The target is an antibiotic biosynthesis monooxygenase domain protein from Anoxybacillus.

Target sequence: MLLKRIKCGVFPEQKRRFSFAQEQWQELKAISGFLQQIGGWNVNDANEAYIFSFWENQSAYEAFMKRDHDGIMAKNNQRGTYHRLAVDLYMKASPNDDTFSIMEMLGKSNALHVWERCEPLSGSWSAKEFISFQHLHDHRRLLIVPAMPLTDSDGTTVAIEESWTTFRFMEGEET

Starting binder sequence: MFEELSAWERFLRFFFPRLERFLERRGLDLSDRDASLTLVYDAEDDGFYYEVTNGGYYYVYPPPR

Here is the predicted structure of the unmutated complex.
């Protein structure tokens, strides 16, 4: 499982345009190997958006970038709403292979606690309580905790915007 | 976010080998536990660059002109 994390510095006056554009990624549902995209605002910086895009593997992500990039780009006019993007790619590091449970849990969350470390966690944390990812280019590990924020953590809490959520696993029509 | 993704991949393919040499000349090593490498787009410059941090040191690559 590949995770793409985007930290986006949004112009304060452009937040509604940014949010509306971020709601227009529903075409990802049809892309082979796409799993889920979620995001929201940093609770400690109201102009910083976080976007998390989950892919089955790196090859699926790369194929998307080559084949489908231009078609989606023509529809979305998100440029001009942000002054800065920071992009990091991670691979799932936890041994848990229950992808559907992970994606369901993340998709139901109202907030994510996101924590970055350069050293492995010591102790007996439940795999169901957090999901860990290893950075592709450095030793950083990204921990995503959909439960309560840690009391003395230097992590970031992201308030999830439900309207930004795109799921691959929506199988039927809503009635 | 779509444009940034495509330009990011072209940028990475071209600059990553050159980045490693740049870091070596400055005594920086991405294998260090405290090292980080993030791809950044800046709208003011309309350009991509790497931000490299190591033990409180900060670099950008390619260097500004």

All structures and binding effects here are model predictions, so experiments might show something different.

The p.Leu37Phe/p.Leu39Glu/p.Glu51Tyr mutant is predicted to bind far more weakly than the starting design, the current lead. It cannot be placed reliably on the target. In the lead, binder Leu37 lies against target His137, Leu39 forms backbone hydrogen bonds with target Val87, and Glu51 makes a salt bridge with target Arg84. Tyrosine cannot supply that charge, but no single edit can be blamed.

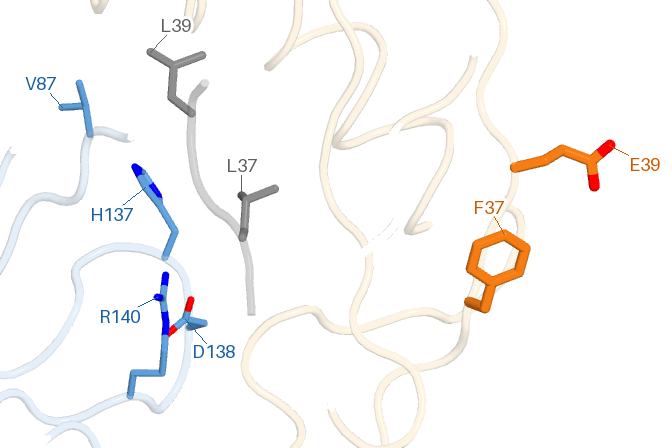
Edits p.Leu37Phe/p.Leu39Glu, overlaid on the earlier pose near target Val87, His137, Asp138 and Arg140, with old side chains gray, new ones orange and target residues blue. These views use one predicted model apiece and draw its polar contacts as dashes; the text counts only contacts that most of the models share.

Carrying p.Glu4Asp, the binder is expected to hold the target about as well as the current lead. In the binder's helix, Glu4 touches and hydrogen-bonds to target Tyr82, while the shorter aspartate finds no stable partner. That contact seems dispensable here.

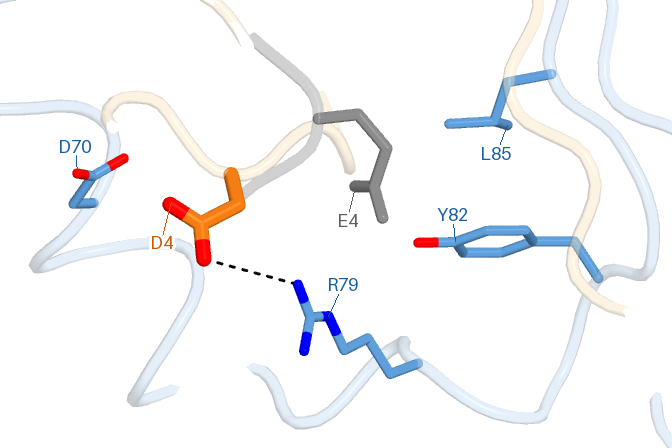
Edit p.Glu4Asp near target Asp70, Arg79, Tyr82 and Leu85.

For p.Tyr41His, computed binding is lower, with no dependable pose. Tyr41, on the binder's first strand, rests against target Tyr82 and Leu85 and pairs its backbone with Leu85. The smaller, more polar histidine probably covers this hydrophobic patch less well.

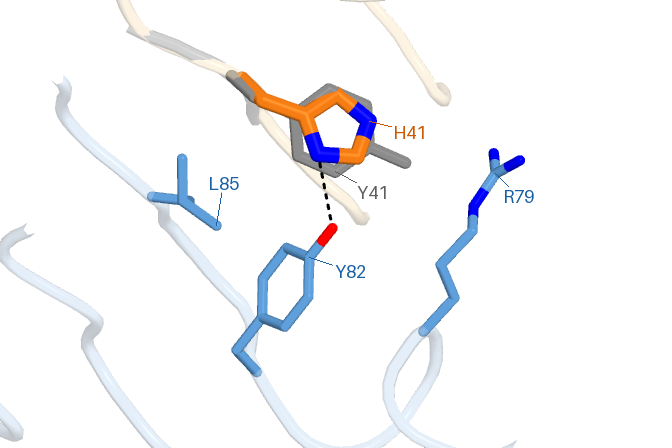
Edit p.Tyr41His near target Arg79, Tyr82 and Leu85.

The p.Glu4Asp/p.Ser31Asp/p.Leu37Ile mutant is judged roughly equivalent to the current lead in predicted binding. Asp4 trades target Tyr82 for a salt bridge with target Arg79, and Ile37 loses the packing against target His137. Backbone hydrogen bonds persist from binder position 31 to target His139 and from position 37 to target Asp138 and Arg140, which may explain the tolerance.

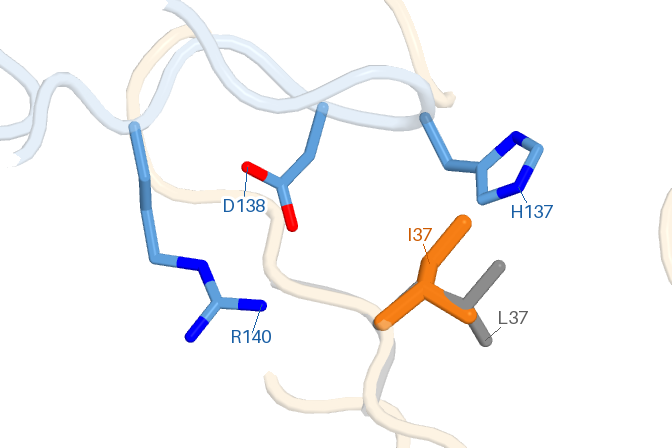
Edit p.Leu37Ile near target His137, Asp138 and Arg140.

Against the target, the p.Leu30Lys mutant is modelled to perform on par with the current lead. Binder Leu30 only grazes the target's His137 loop. Lysine gains a backbone hydrogen bond to target His139 as binder Ser31 loses its own, apparently an even exchange.

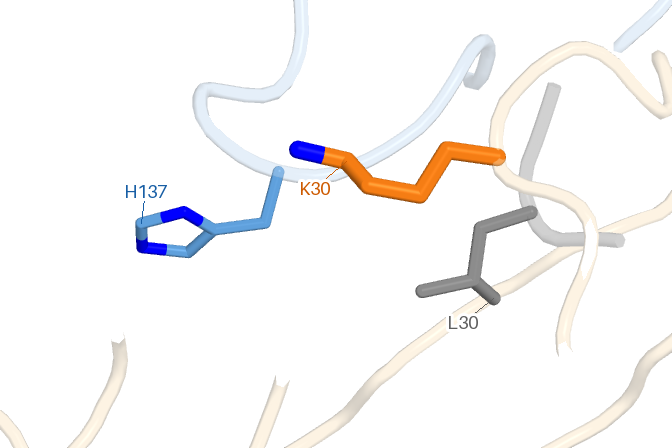
Edit p.Leu30Lys near target His137.

The p.Ser6Pro edit is essentially neutral for predicted binding. Binder Ser6 touches target His69 and shares a backbone hydrogen bond with it, whereas proline leans on target Asp70. Proline is often tolerated near the start of a helix, and the contacts gained and lost around it seem to balance.

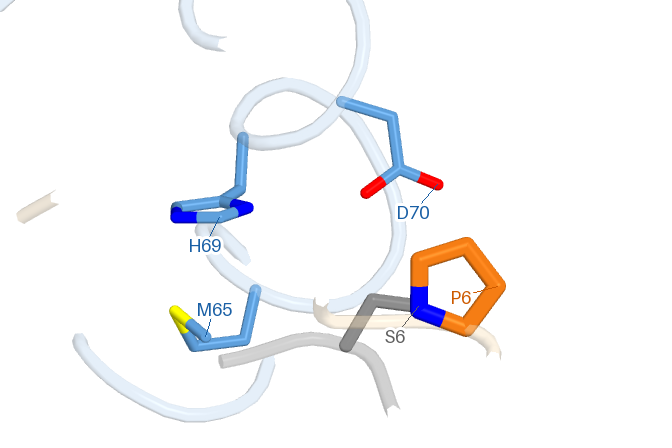
Edit p.Ser6Pro near target Met65, His69 and Asp70.

In the calculations, p.Leu39Val leaves binding about unchanged. Valine suits a strand and preserves the backbone pairing with target Val87, which plausibly matters more than leucine's extra length.

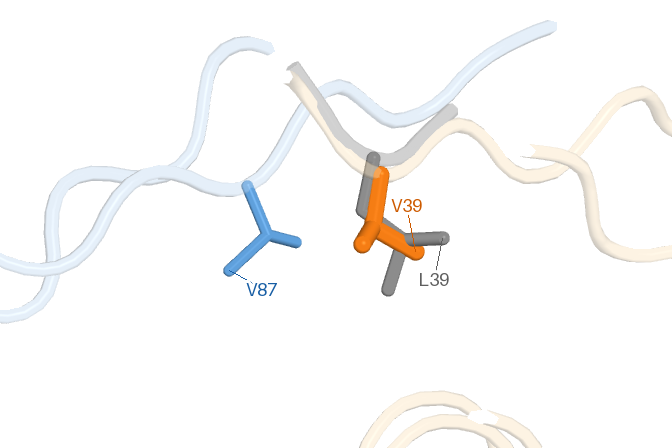
Edit p.Leu39Val near target Val87.

Carrying p.Tyr41Ile, the binder forms a weaker predicted interaction than the current lead and has no reliable pose. Isoleucine is hydrophobic and favors strands, so those properties seem insufficient. Taken with the histidine result, this suggests that target Tyr82 and Leu85 suit tyrosine's broad ring.

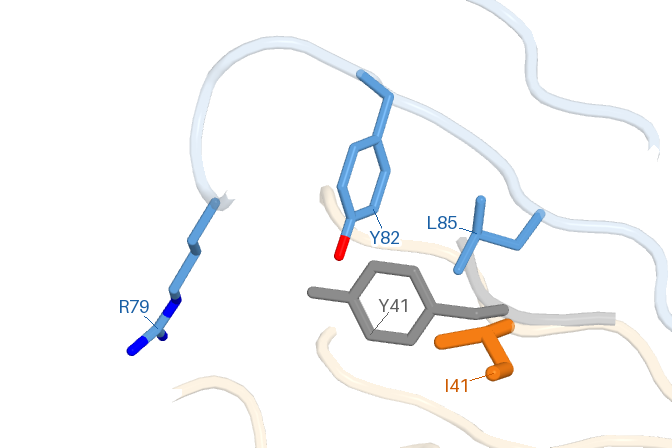
Edit p.Tyr41Ile near target Arg79, Tyr82 and Leu85.

For p.Ser6Val/p.Arg18Ser/p.Gly47Glu, predicted binding is higher, and this mutant becomes the current lead. Val6 gives up serine's hydrogen bond and only brushes target Met65 and His69, while binder positions 18 and 47 make no lasting target contact before or after. Elsewhere, binder Met1 and Ala43 gain contacts with target Tyr82, though Met1 loses others. The contacts do not clearly explain the gain or assign it to one edit.

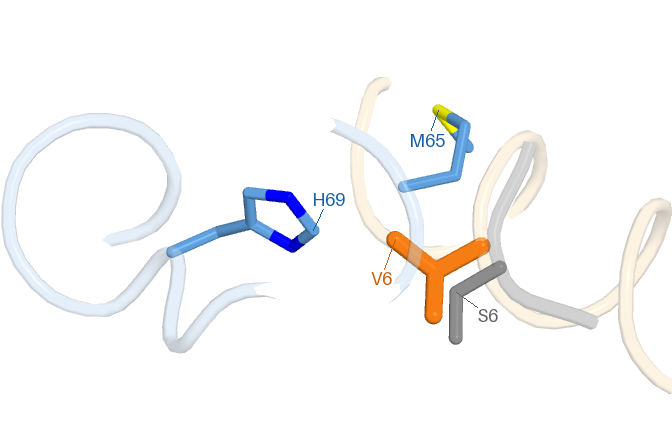
Edit p.Ser6Val near target Met65 and His69.

The p.Trp8Leu mutant is predicted to bind better than the current lead and replaces it. Binder Trp8 spans target Lys4, Val87 and Leu89, whereas leucine touches only Val87. Meanwhile, binder Val6 meets target Asp68, and binder Arg10 forms a salt bridge with it. A smaller side chain may let the helix settle more comfortably.

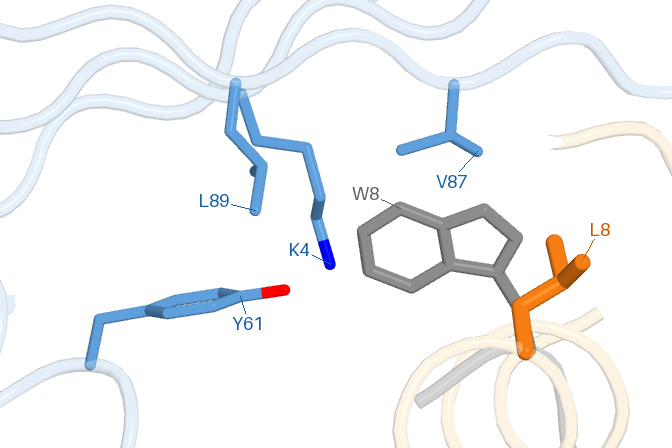
Edit p.Trp8Leu near target Lys4, Tyr61, Val87 and Leu89.

Against the target, the p.Met1Gln mutant is predicted to perform far worse than the current lead. Binder Met1 reaches into a largely hydrophobic pocket lined by target Cys8, Phe18, Ile51, Gln78, Tyr82 and Leu85. Glutamine lies instead against target Trp25 and Met73, and binder Phe2 leaves those residues for the pocket. Although similar in length to methionine, glutamine has a polar amide that is probably costly to bury.

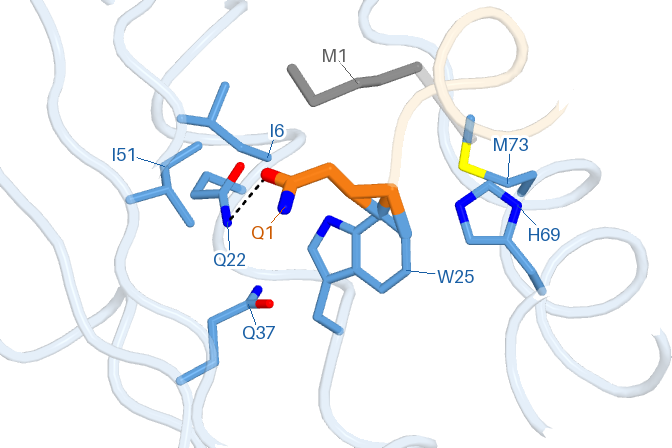
Edit p.Met1Gln, with the old binder overlaid on the new pose, near target Ile6, Trp25, Ile51 and Met73.

The p.Leu37Phe/p.Tyr41Trp/p.Glu51Gln combination is a large loss for predicted binding. Phe37 adds packing on target Asp138, and Trp41 spreads onto target His83 and Arg84, but Gln51 reduces the salt bridge with Arg84 to a hydrogen bond. Binder Met1, Phe2 and Leu5 also shed hydrophobic contacts. Extra bulk on the strand may unseat the helix, though the edits' effects cannot be separated.

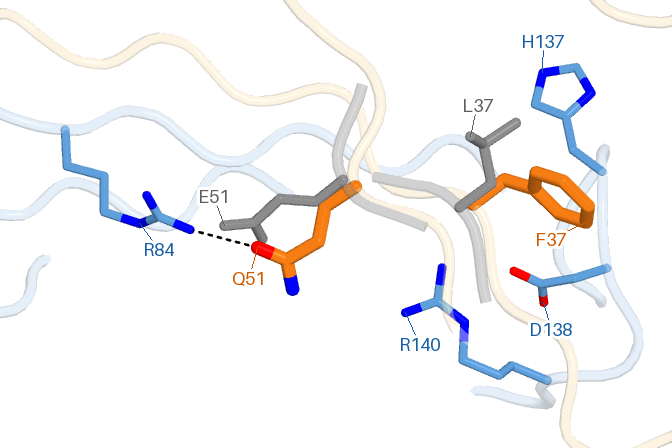
Edits p.Leu37Phe/p.Glu51Gln near target Arg84, His137, Asp138 and Arg140.

As modelled, p.Leu37Tyr leaves binding much the same. Tyrosine packs on target Asp138 instead of His137, keeping the backbone hydrogen bond to Asp138 but not to Arg140. New packing by binder Phe2 and Leu5 may compensate.

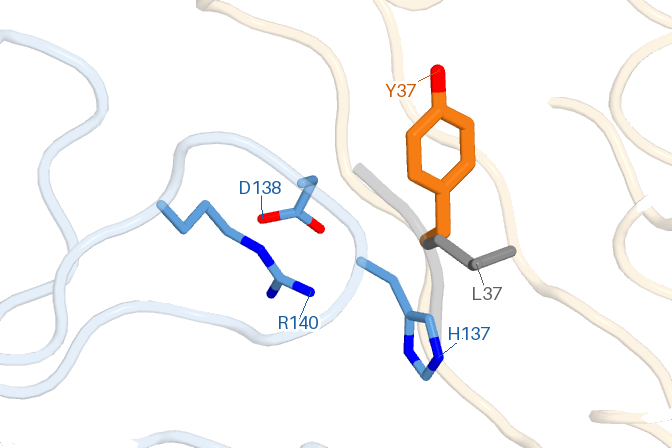
Edit p.Leu37Tyr near target His137, Asp138 and Arg140.

Carrying p.Glu4Asp, the current lead forms a stronger predicted interaction, and the edit is kept. Both acids make a salt bridge with target Arg79 and a hydrogen bond with target Tyr82. Binder Phe2, Leu5 and Val6 now gain packing on target His69, Leu85 and Met65, respectively, while contacts with target Asp68 disappear. The shorter acid may draw the helix into a closer fit. Since it made little difference in the starting design, its value appears to depend on the surrounding sequence.

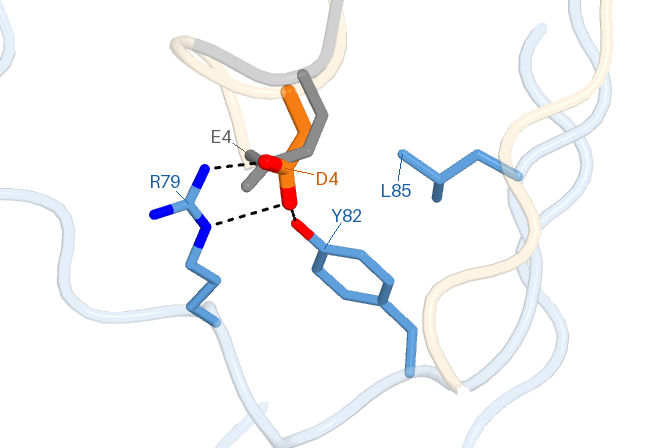
Edit p.Glu4Asp near target Arg79, Tyr82 and Leu85.

For p.Glu9Tyr/p.Ser31Asp/p.Leu39Pro, computed binding is far lower, and no trustworthy pose emerges. Binder Glu9 forms a salt bridge with target Lys4 and a hydrogen bond with target Tyr61, and tyrosine removes its charge. Proline lacks the amide hydrogen used in strand pairing, threatening the link to target Val87. Either could be responsible, while Asp31 was tolerated in an earlier combination.

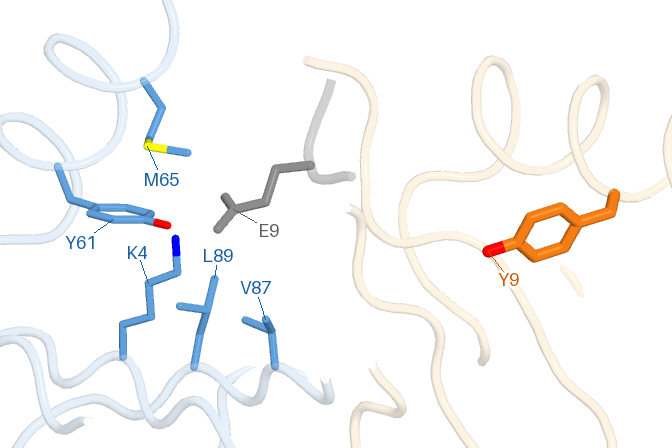
Edit p.Glu9Tyr, overlaid on the earlier pose near target Lys4, Tyr61 and Met65.

The p.Leu37Phe mutant is judged worse than the current lead in predicted binding. Phenylalanine keeps leucine's contacts and adds packing on target Asp138, yet binder Val6 loses target His69, and binder Arg10 loses hydrogen bonds to the backbone of target Met65 and Lys66. Since tyrosine was tolerated in an earlier lead, ring size alone is an unlikely cause, and the local contacts do not explain the loss.

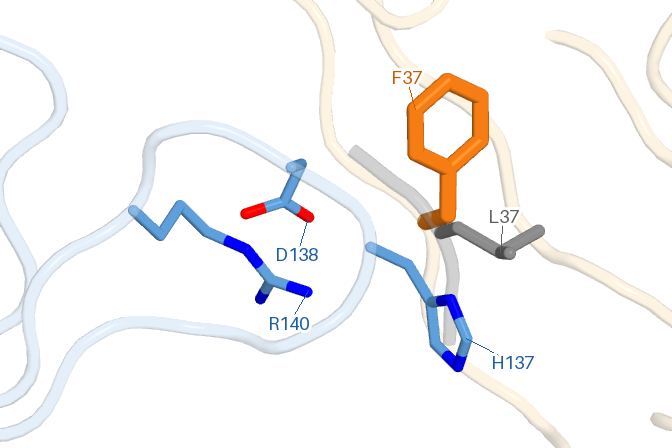
Edit p.Leu37Phe near target His137, Asp138 and Arg140.

The best design carries p.Glu4Asp/p.Ser6Val/p.Trp8Leu/p.Arg18Ser/p.Gly47Glu. It has a confidently modelled interface and is predicted to bind far better than the starting design.

Final binder sequence: MFEDLVALERFLRFFFPSLERFLERRGLDLSDRDASLTLVYDAEDDEFYYEVTNGGYYYVYPPPR

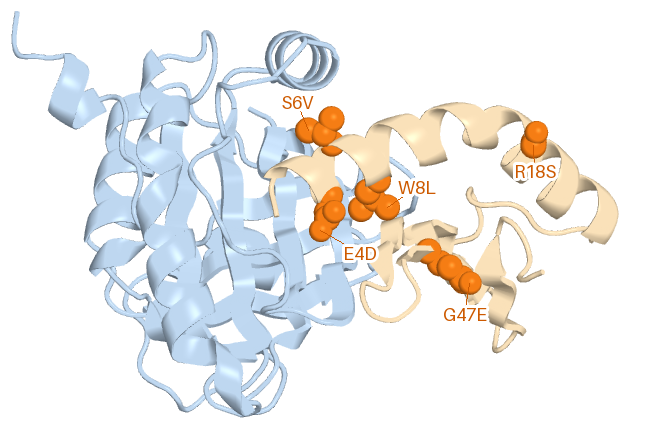
The whole final complex, with the target pale blue, the binder pale orange and side chains that differ from the start as orange spheres.

For this target, the predictions favor a binder that fills the hydrophobic pocket with Met1 and sets Phe2 against target Trp25, Phe64 and Met73. Along the helix, they favor a short acid at position 4 for target Arg79 and Tyr82, and leucine over tryptophan at position 8 beside target Val87. The binder's first strand pairs with target Leu85 and Val87, with tyrosine preferred at position 41, leucine or valine at 39, and leucine a safe choice at 37. Binder Glu9 and Glu51 complement target Lys4 and Arg84 and seem worth keeping, although neither was changed alone.

The predictions argue against glutamine at position 1, histidine or isoleucine at 41, and phenylalanine at 37. Proline or a charge at 39 and tryptophan at 41 are also suspect, on the weaker evidence of combined edits.